Engineer: The target is the copper chaperone CopZ: MKKEISIEGMSCAHCVKHVTEALESLAGVSKVQVSLESKSATIETDGKVSNTDIATAIEEAGYDIVNISDK

The starting nanobody, numbered sequentially along its chain, is: QVQLQESGGGLVQAGGSLRLSCTTSGRNFIFLEDSWFRQAPGEEREFVGAISVLVGRTYYADSVKGRFTISRDNAKNTFYLQMNSLKTEDTAVYYCAARALSDDTSSRAQVYWGQGTQVTVSS

In silico complex, binder last:
Amino acid sequence: MKKEISIEGMSCAHCVKHVTEALESLAGVSKVQVSLESKSATIETDGKVSNTDIATAIEEAGYDIVNISDK
Amino acid sequence: QVQLQESGGGLVQAGGSLRLSCTTSGRNFIFLEDSWFRQAPGEEREFVGAISVLVGRTYYADSVKGRFTISRDNAKNTFYLQMNSLKTEDTAVYYCAARALSDDTSSRAQVYWGQGTQVTVSS
């Protein structure tokens, strides 16, 4: 299962690393790709991670979640 | 749909205290941020403060720091604005707002507003 996460507040390469690490720490999440250009991340998931878990990880890292879409 | 209802507004003397409440409701939503705004007659709506629901971090406008406190009771789906050391310039209609994301759709996070409650601080 693939998800796309739209994020505000990422402005630099350090932000990309921070978001990547936050999402990679979630159980059942793989293939994390973060793009400053598109202000988004994509992940693959085993279906057990919740949208609340994703939102919490992004907000704890200090960024604003805008959208979570299933792909 | 998310609905918000403010309560606790009224008339208070300068130097006094007042607590506003905002009850949120809505099924299948992730609440991201709860906030308070205020608007005095003839002025633009201004930010008062906010709490990040998932993290618990609070933020305040400089004009209210040290006097106002935001808190949330997750069990009651209610958040509060405790206003201490009130000044006449705090007189305004106070609005609660919530930024929320639908838990199971591809919709964007939206901001939902209450209808406002009047706070009047007399000298």

Analyst: Every binding effect we discuss, like every structure, is a computational prediction rather than a measurement.

Engineer: The binder's Ile30, in CDR1, rests against the target's Asn51 and Thr52. What's the verdict on Ile30Gln?

Analyst: Unfavourable, with far weaker predicted binding. The candidate has no reliable pose. A polar amide probably cannot replace isoleucine's nonpolar packing on this helix. The starting design remains our template.

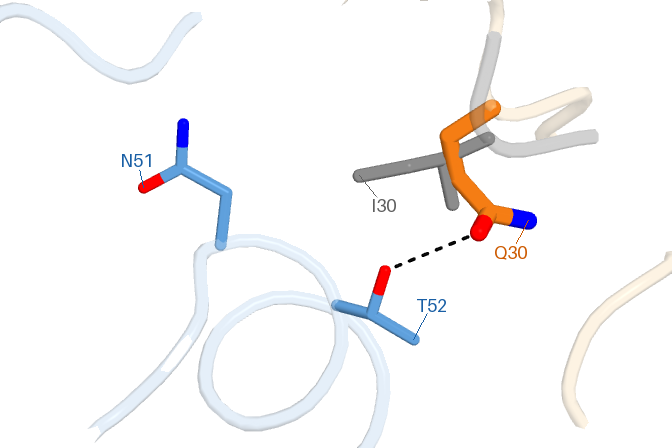
Ile30Gln, with the old side chain in gray, the new one in orange, and target residues Asn51 and Thr52 in blue. Each close-up shows one of several predicted models, with close polar atoms joined by dashes; a bond that most other predictions lack is treated as absent in the text.

Engineer: Val55, in CDR2, lies against the target's Glu59 and Glu60. Does Val55Ala strengthen binding?

Analyst: No, predicted binding stays about the same. Alanine only grazes those glutamates, but the binder's Leu54 picks up Glu59, which may compensate. The mutation isn't kept.

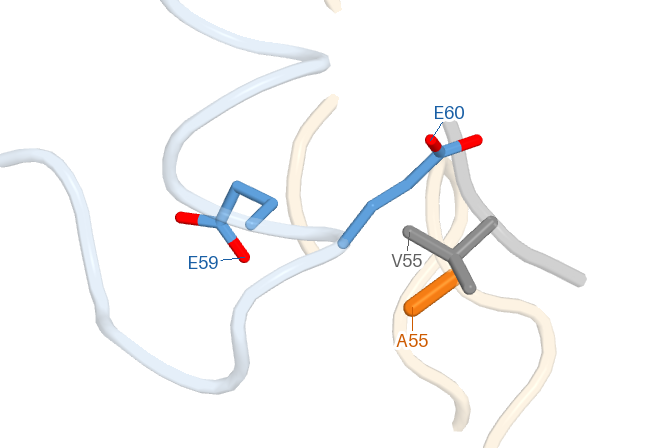
Val55Ala beside target residues Glu59 and Glu60.

Engineer: Take that valine again, along with CDR3's Arg108, which touches the target's Asn67. How would Val55Lys plus Arg108Ile change engagement?

Analyst: The pair weakens predicted engagement. No dependable pose emerges, so lysine's apparent charge match with the glutamates can't be assessed, and neither mutation can take the blame alone.

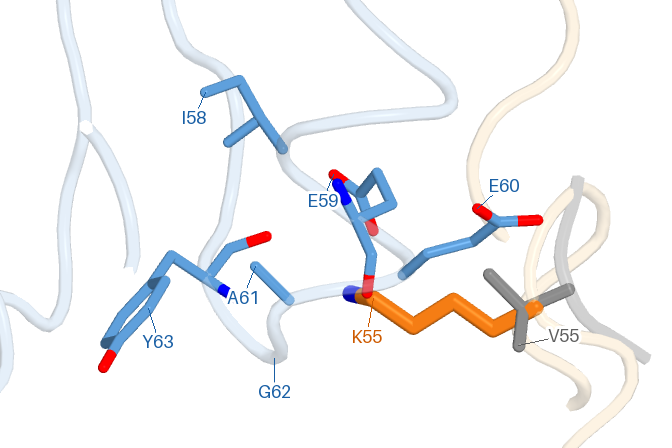
Val55Lys laid onto the template's pose, with target residues Ile58 through Tyr63.

Engineer: Thr105, in CDR3, just brushes the target's Ile68. Say whether Thr105Gly hurts or helps.

Analyst: It helps, in the prediction, and this candidate becomes the template. Glycine only skims the target's Asn67 and Ile68, while the binder's Leu101 gains packing against Asn67. A more flexible backbone may let the loop settle along the target's strand.

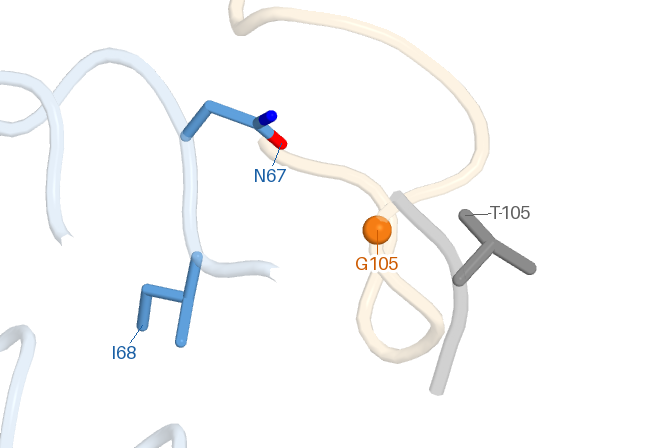
Thr105Gly near target residues Asn67 and Ile68.

Engineer: Glu33, in CDR1, has no lasting contact with the target. What's the likely effect of Glu33Arg?

Analyst: Likely a gain in binding, so it joins the template. Arginine makes no lasting contact either, and the binder's Arg99 loses its salt bridge to the target's Asp64. The contacts don't explain the gain, though a positive charge may suit this acidic surface at a distance.

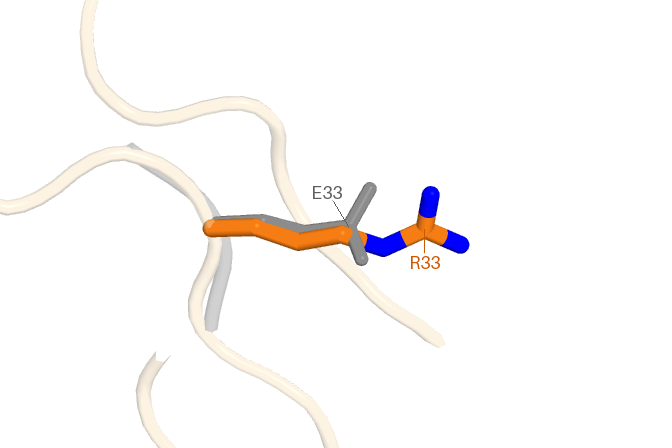
Glu33Arg, with no target residue close enough to be drawn.

Engineer: In this template, Val55 still meets the target's Glu59 and Glu60. Does Val55Ala tend to improve or spoil binding here?

Analyst: It's predicted to spoil it badly. Alanine keeps just a faint touch on Glu60, and this time the binder's Leu54 gains nothing. That may be why a mutation tolerated in the starting design is costly here.

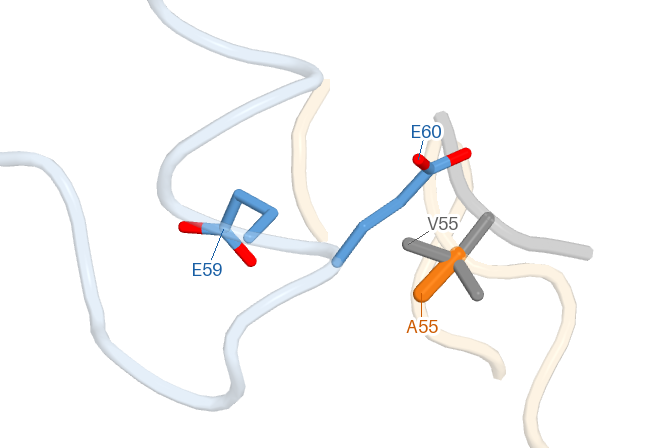
Val55Ala in the updated template, with target residues Glu59 and Glu60.

Engineer: Ser102, in CDR3, has no stable partner on the target. What's the verdict on Ser102Gly?

Analyst: Unfavourable, with weaker computed binding. Glycine finds no partner either. The binder's Ile30 gains the target's Thr52, but Leu101 and Arg108 lose the target's Ile65 and Val66 respectively, and Asp103 loses its backbone hydrogen bond to the target's Asn51. The added freedom may unsettle the loop.

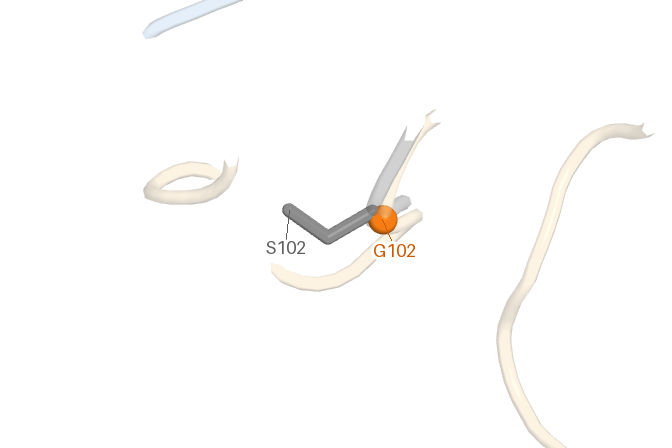
Ser102Gly, with no target residue near enough to show.

Engineer: The template's Arg108 lies against the target's Val66 and Asn67. Does Arg108Val strengthen binding?

Analyst: No, predicted binding gets weaker. Valine touches the same residues, so the contacts offer no explanation. Arginine's length or positive charge may matter.

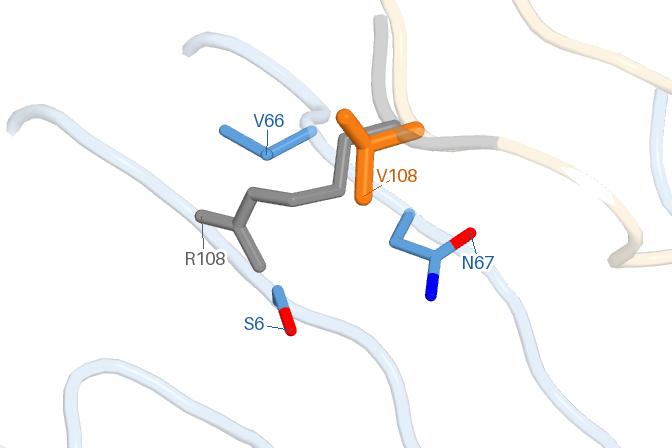
Arg108Val with target residues Ser6, Val66 and Asn67.

Engineer: The binder's Ile30 now rests on the target's Asn51. How would Ile30His change engagement?

Analyst: It greatly weakens modelled engagement, leaving no trustworthy pose. Together with the glutamine result, that suggests this spot prefers an aliphatic side chain to a more polar one.

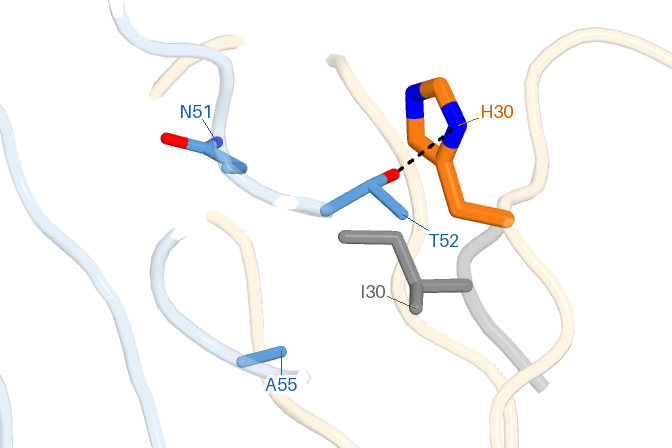
Ile30His with target residues Asn51, Thr52 and Ala55.

Engineer: Arg99, in CDR3, hydrogen-bonds to the backbone of the target's Ile65. Say whether Arg99Leu hurts or helps.

Analyst: It hurts predicted binding severely, and the candidate can't be placed with confidence. Leucine's side chain has neither a hydrogen-bond donor nor a charge, so the mutation probably removes an anchor to the strand.

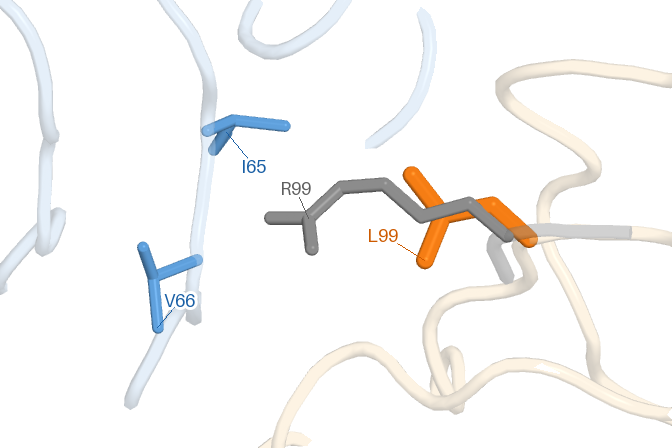
Arg99Leu beside target residues Ile65 and Val66.

Engineer: Leu32, in CDR1, sits against the target's Ile65. What's the likely effect of Leu32Met?

Analyst: Likely a large loss in binding. Methionine still reaches Ile65, but the binder's Leu101 no longer does. Leucine's branched shape may organise this hydrophobic cluster in a way that flexible methionine cannot.

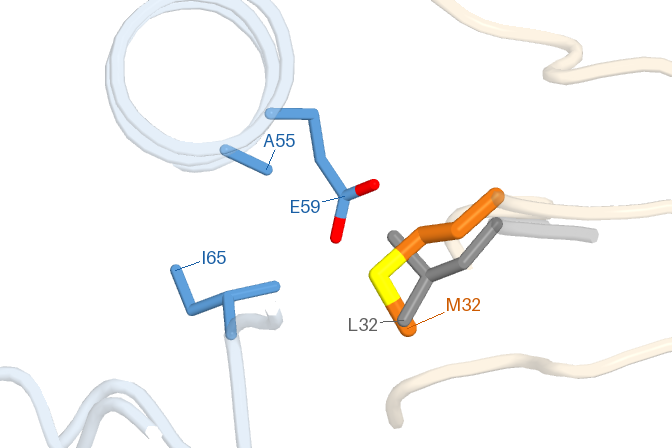
Leu32Met with target residues Ala55, Glu59 and Ile65.

Engineer: The binder's Ser102 still lacks a partner, and Arg108 touches the target's Val66 and Asn67. Do Ser102Gly and Arg108Val together tend to improve or spoil binding?

Analyst: They're predicted to spoil it badly. Gly102 stays unpartnered and Val108 keeps only Asn67. The binder's Gly105 gains a backbone-to-backbone hydrogen bond with the target's Asp70, but Leu101 and Asp103 lose their links to the target's Ile65 and Asn51. Each mutation is unfavourable alone, and their costs seem to accumulate.

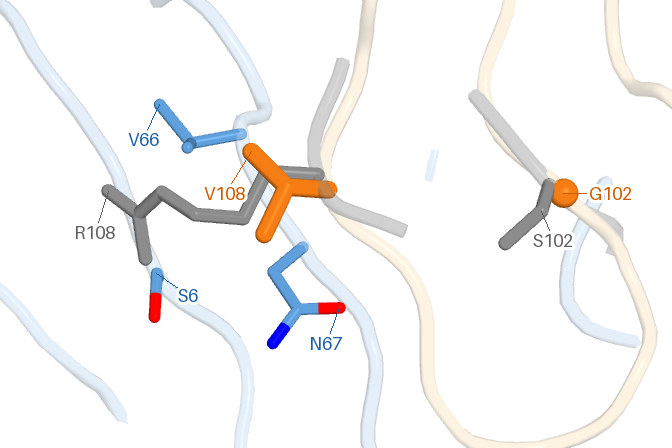
Arg108Val and Ser102Gly with target residues Ser6, Val66 and Asn67.

Engineer: Ala109, in CDR3, nestles against the target's Val66, and their backbones share a hydrogen bond. What's the verdict on Ala109Met?

Analyst: Unfavourable, with far weaker predicted binding. Both contacts survive, and the binder even gains Ile30 packing on the target's Thr52 and a Ser107 backbone bond with the target's Ile68. However, Leu101 loses the target's Ile65 and Asn67, and Asp103 its bond to the target's Asn51. The extra bulk probably displaces the loop.

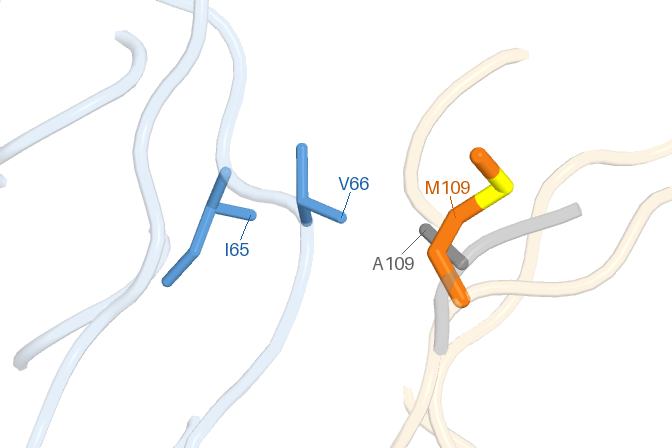
Ala109Met beside target residues Ile65 and Val66.

Engineer: Leu54, in CDR2, covers Ala55 and Thr56 on the target's helix. Does Leu54Asp strengthen binding?

Analyst: No, computed binding gets much weaker, with no convincing pose. Aspartate probably sacrifices nonpolar packing while bringing a negative charge near the target's Glu59 and Glu60.

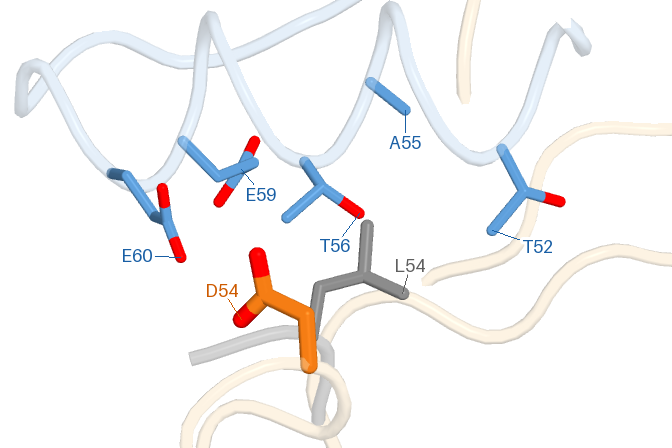
Leu54Asp laid onto the template's pose, with target residues including Ala55, Thr56 and Glu59.

Engineer: Starting from that same leucine on the target's Ala55 and Thr56, how would Leu54Asn change engagement?

Analyst: It weakens predicted engagement. Asparagine touches Thr56 and hydrogen-bonds to it, but gives up Ala55. The binder's Val55 loses the target's Glu59, while Ile30 gains the target's Thr52. The new hydrogen bond apparently doesn't repay the lost hydrophobic contact.

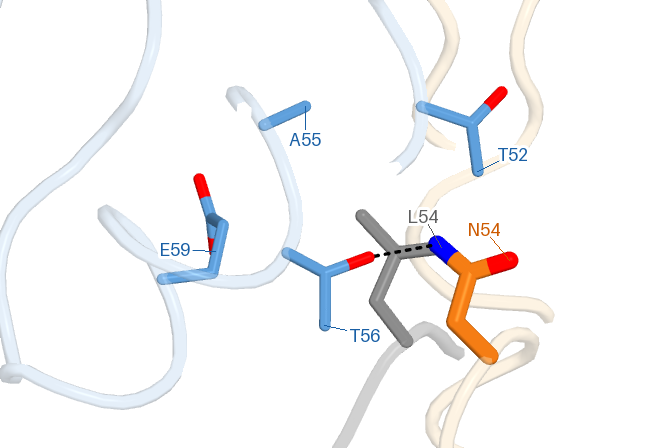
Leu54Asn with target residues Thr52, Ala55, Thr56 and Glu59.

Engineer: In CDR3, Ser102 has no lasting contact and Asp104 only grazes the target's Ile68. Say whether Ser102Gly with Asp104Glu hurts or helps.

Analyst: The pair helps predicted binding, and both enter the template. Glu104 merely brushes the target's Asn51, but the backbones of Gly102 and Gly105 now hydrogen-bond to it, replacing the bond from position 103. The binder's Ser106 bonds to the backbone of the target's Asp70, and Ile30 gains the target's Thr52. Leu54 and Leu101 lose the target's Thr56 and Asn67 respectively. The loop seems to rearrange. Since Ser102Gly alone is unfavourable, Asp104Glu matters here, but whether it would help by itself is unknown.

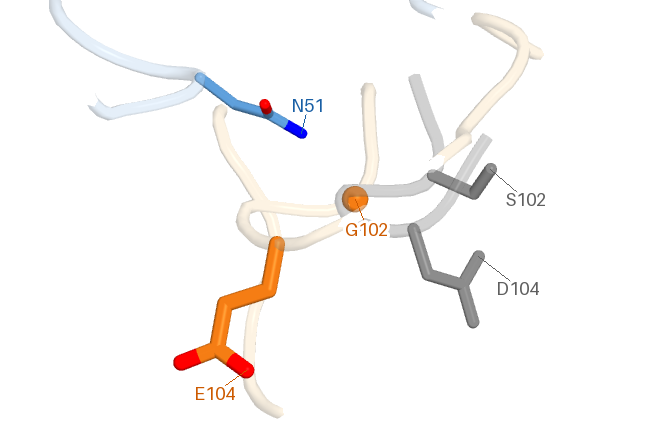
Ser102Gly and Asp104Glu with target residue Asn51.

Engineer: The binder's Leu54 now lies against the target's Ala55 and Glu59. What's the likely effect of Leu54Thr?

Analyst: Likely a loss in binding. Threonine keeps only Glu59, which the binder's Val55 stops touching. As with aspartate and asparagine, a smaller, more polar side chain seems to cover this helix poorly.

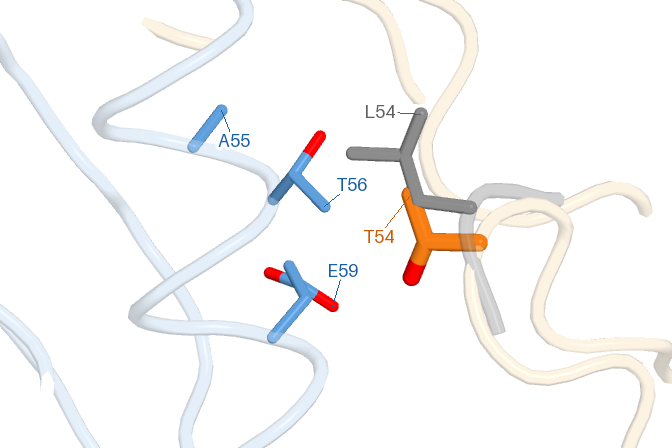
Leu54Thr with target residues Ala55, Thr56 and Glu59.

Engineer: The binder's Arg108 leans on the target's Asn67 and hydrogen-bonds to it through its own backbone. Does Arg108Tyr tend to improve or spoil binding?

Analyst: It's expected to spoil it. Tyrosine touches the target's Val66 and Asn67, but the hydrogen bond disappears. Valine also falls short here despite similar packing, so arginine's charge or flexible reach may be what counts.

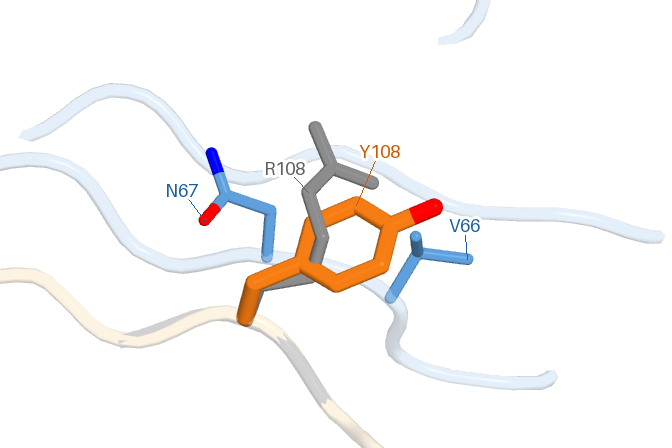
Arg108Tyr beside target residues Val66 and Asn67.

Engineer: Which design comes out best overall?

Analyst: The template carrying Glu33Arg, Ser102Gly, Asp104Glu and Thr105Gly. It has a confidently modelled interface and is predicted to bind far better than the start.

Its sequence is: QVQLQESGGGLVQAGGSLRLSCTTSGRNFIFLRDSWFRQAPGEEREFVGAISVLVGRTYYADSVKGRFTISRDNAKNTFYLQMNSLKTEDTAVYYCAARALGDEGSSRAQVYWGQGTQVTVSS

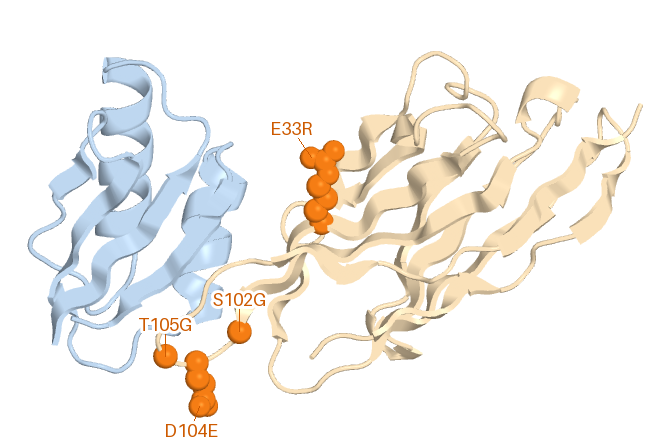
The final complex, with the target in pale blue, the binder in pale orange, and side chains that differ from the start as orange spheres.

Engineer: So what does CopZ want from a binder?

Analyst: On its helix, the predictions favour branched aliphatic side chains: the binder's Ile30 against the target's Asn51 and Thr52, Leu54 against Ala55 and Glu59, and Val55 against Glu59 and Glu60. On its strand, they favour the binder's Leu32 and Leu101 around the target's Ile65, with Arg99 bonding to that residue's backbone. The binder's Ser107 and a small Ala109 pair backbones with the target's Ile68 and Val66, with arginine preferred between them.

The predicted gains come from positions that initially make little contact: arginine replacing glutamate at binder position 33, glycine at 105, and glycine at 102 when accompanied by Glu104. The predictions argue against polar replacements at binder positions 30 and 54, shrinking Val55, methionine at 32 or 109, and trading Arg99 or Arg108 for hydrophobic side chains.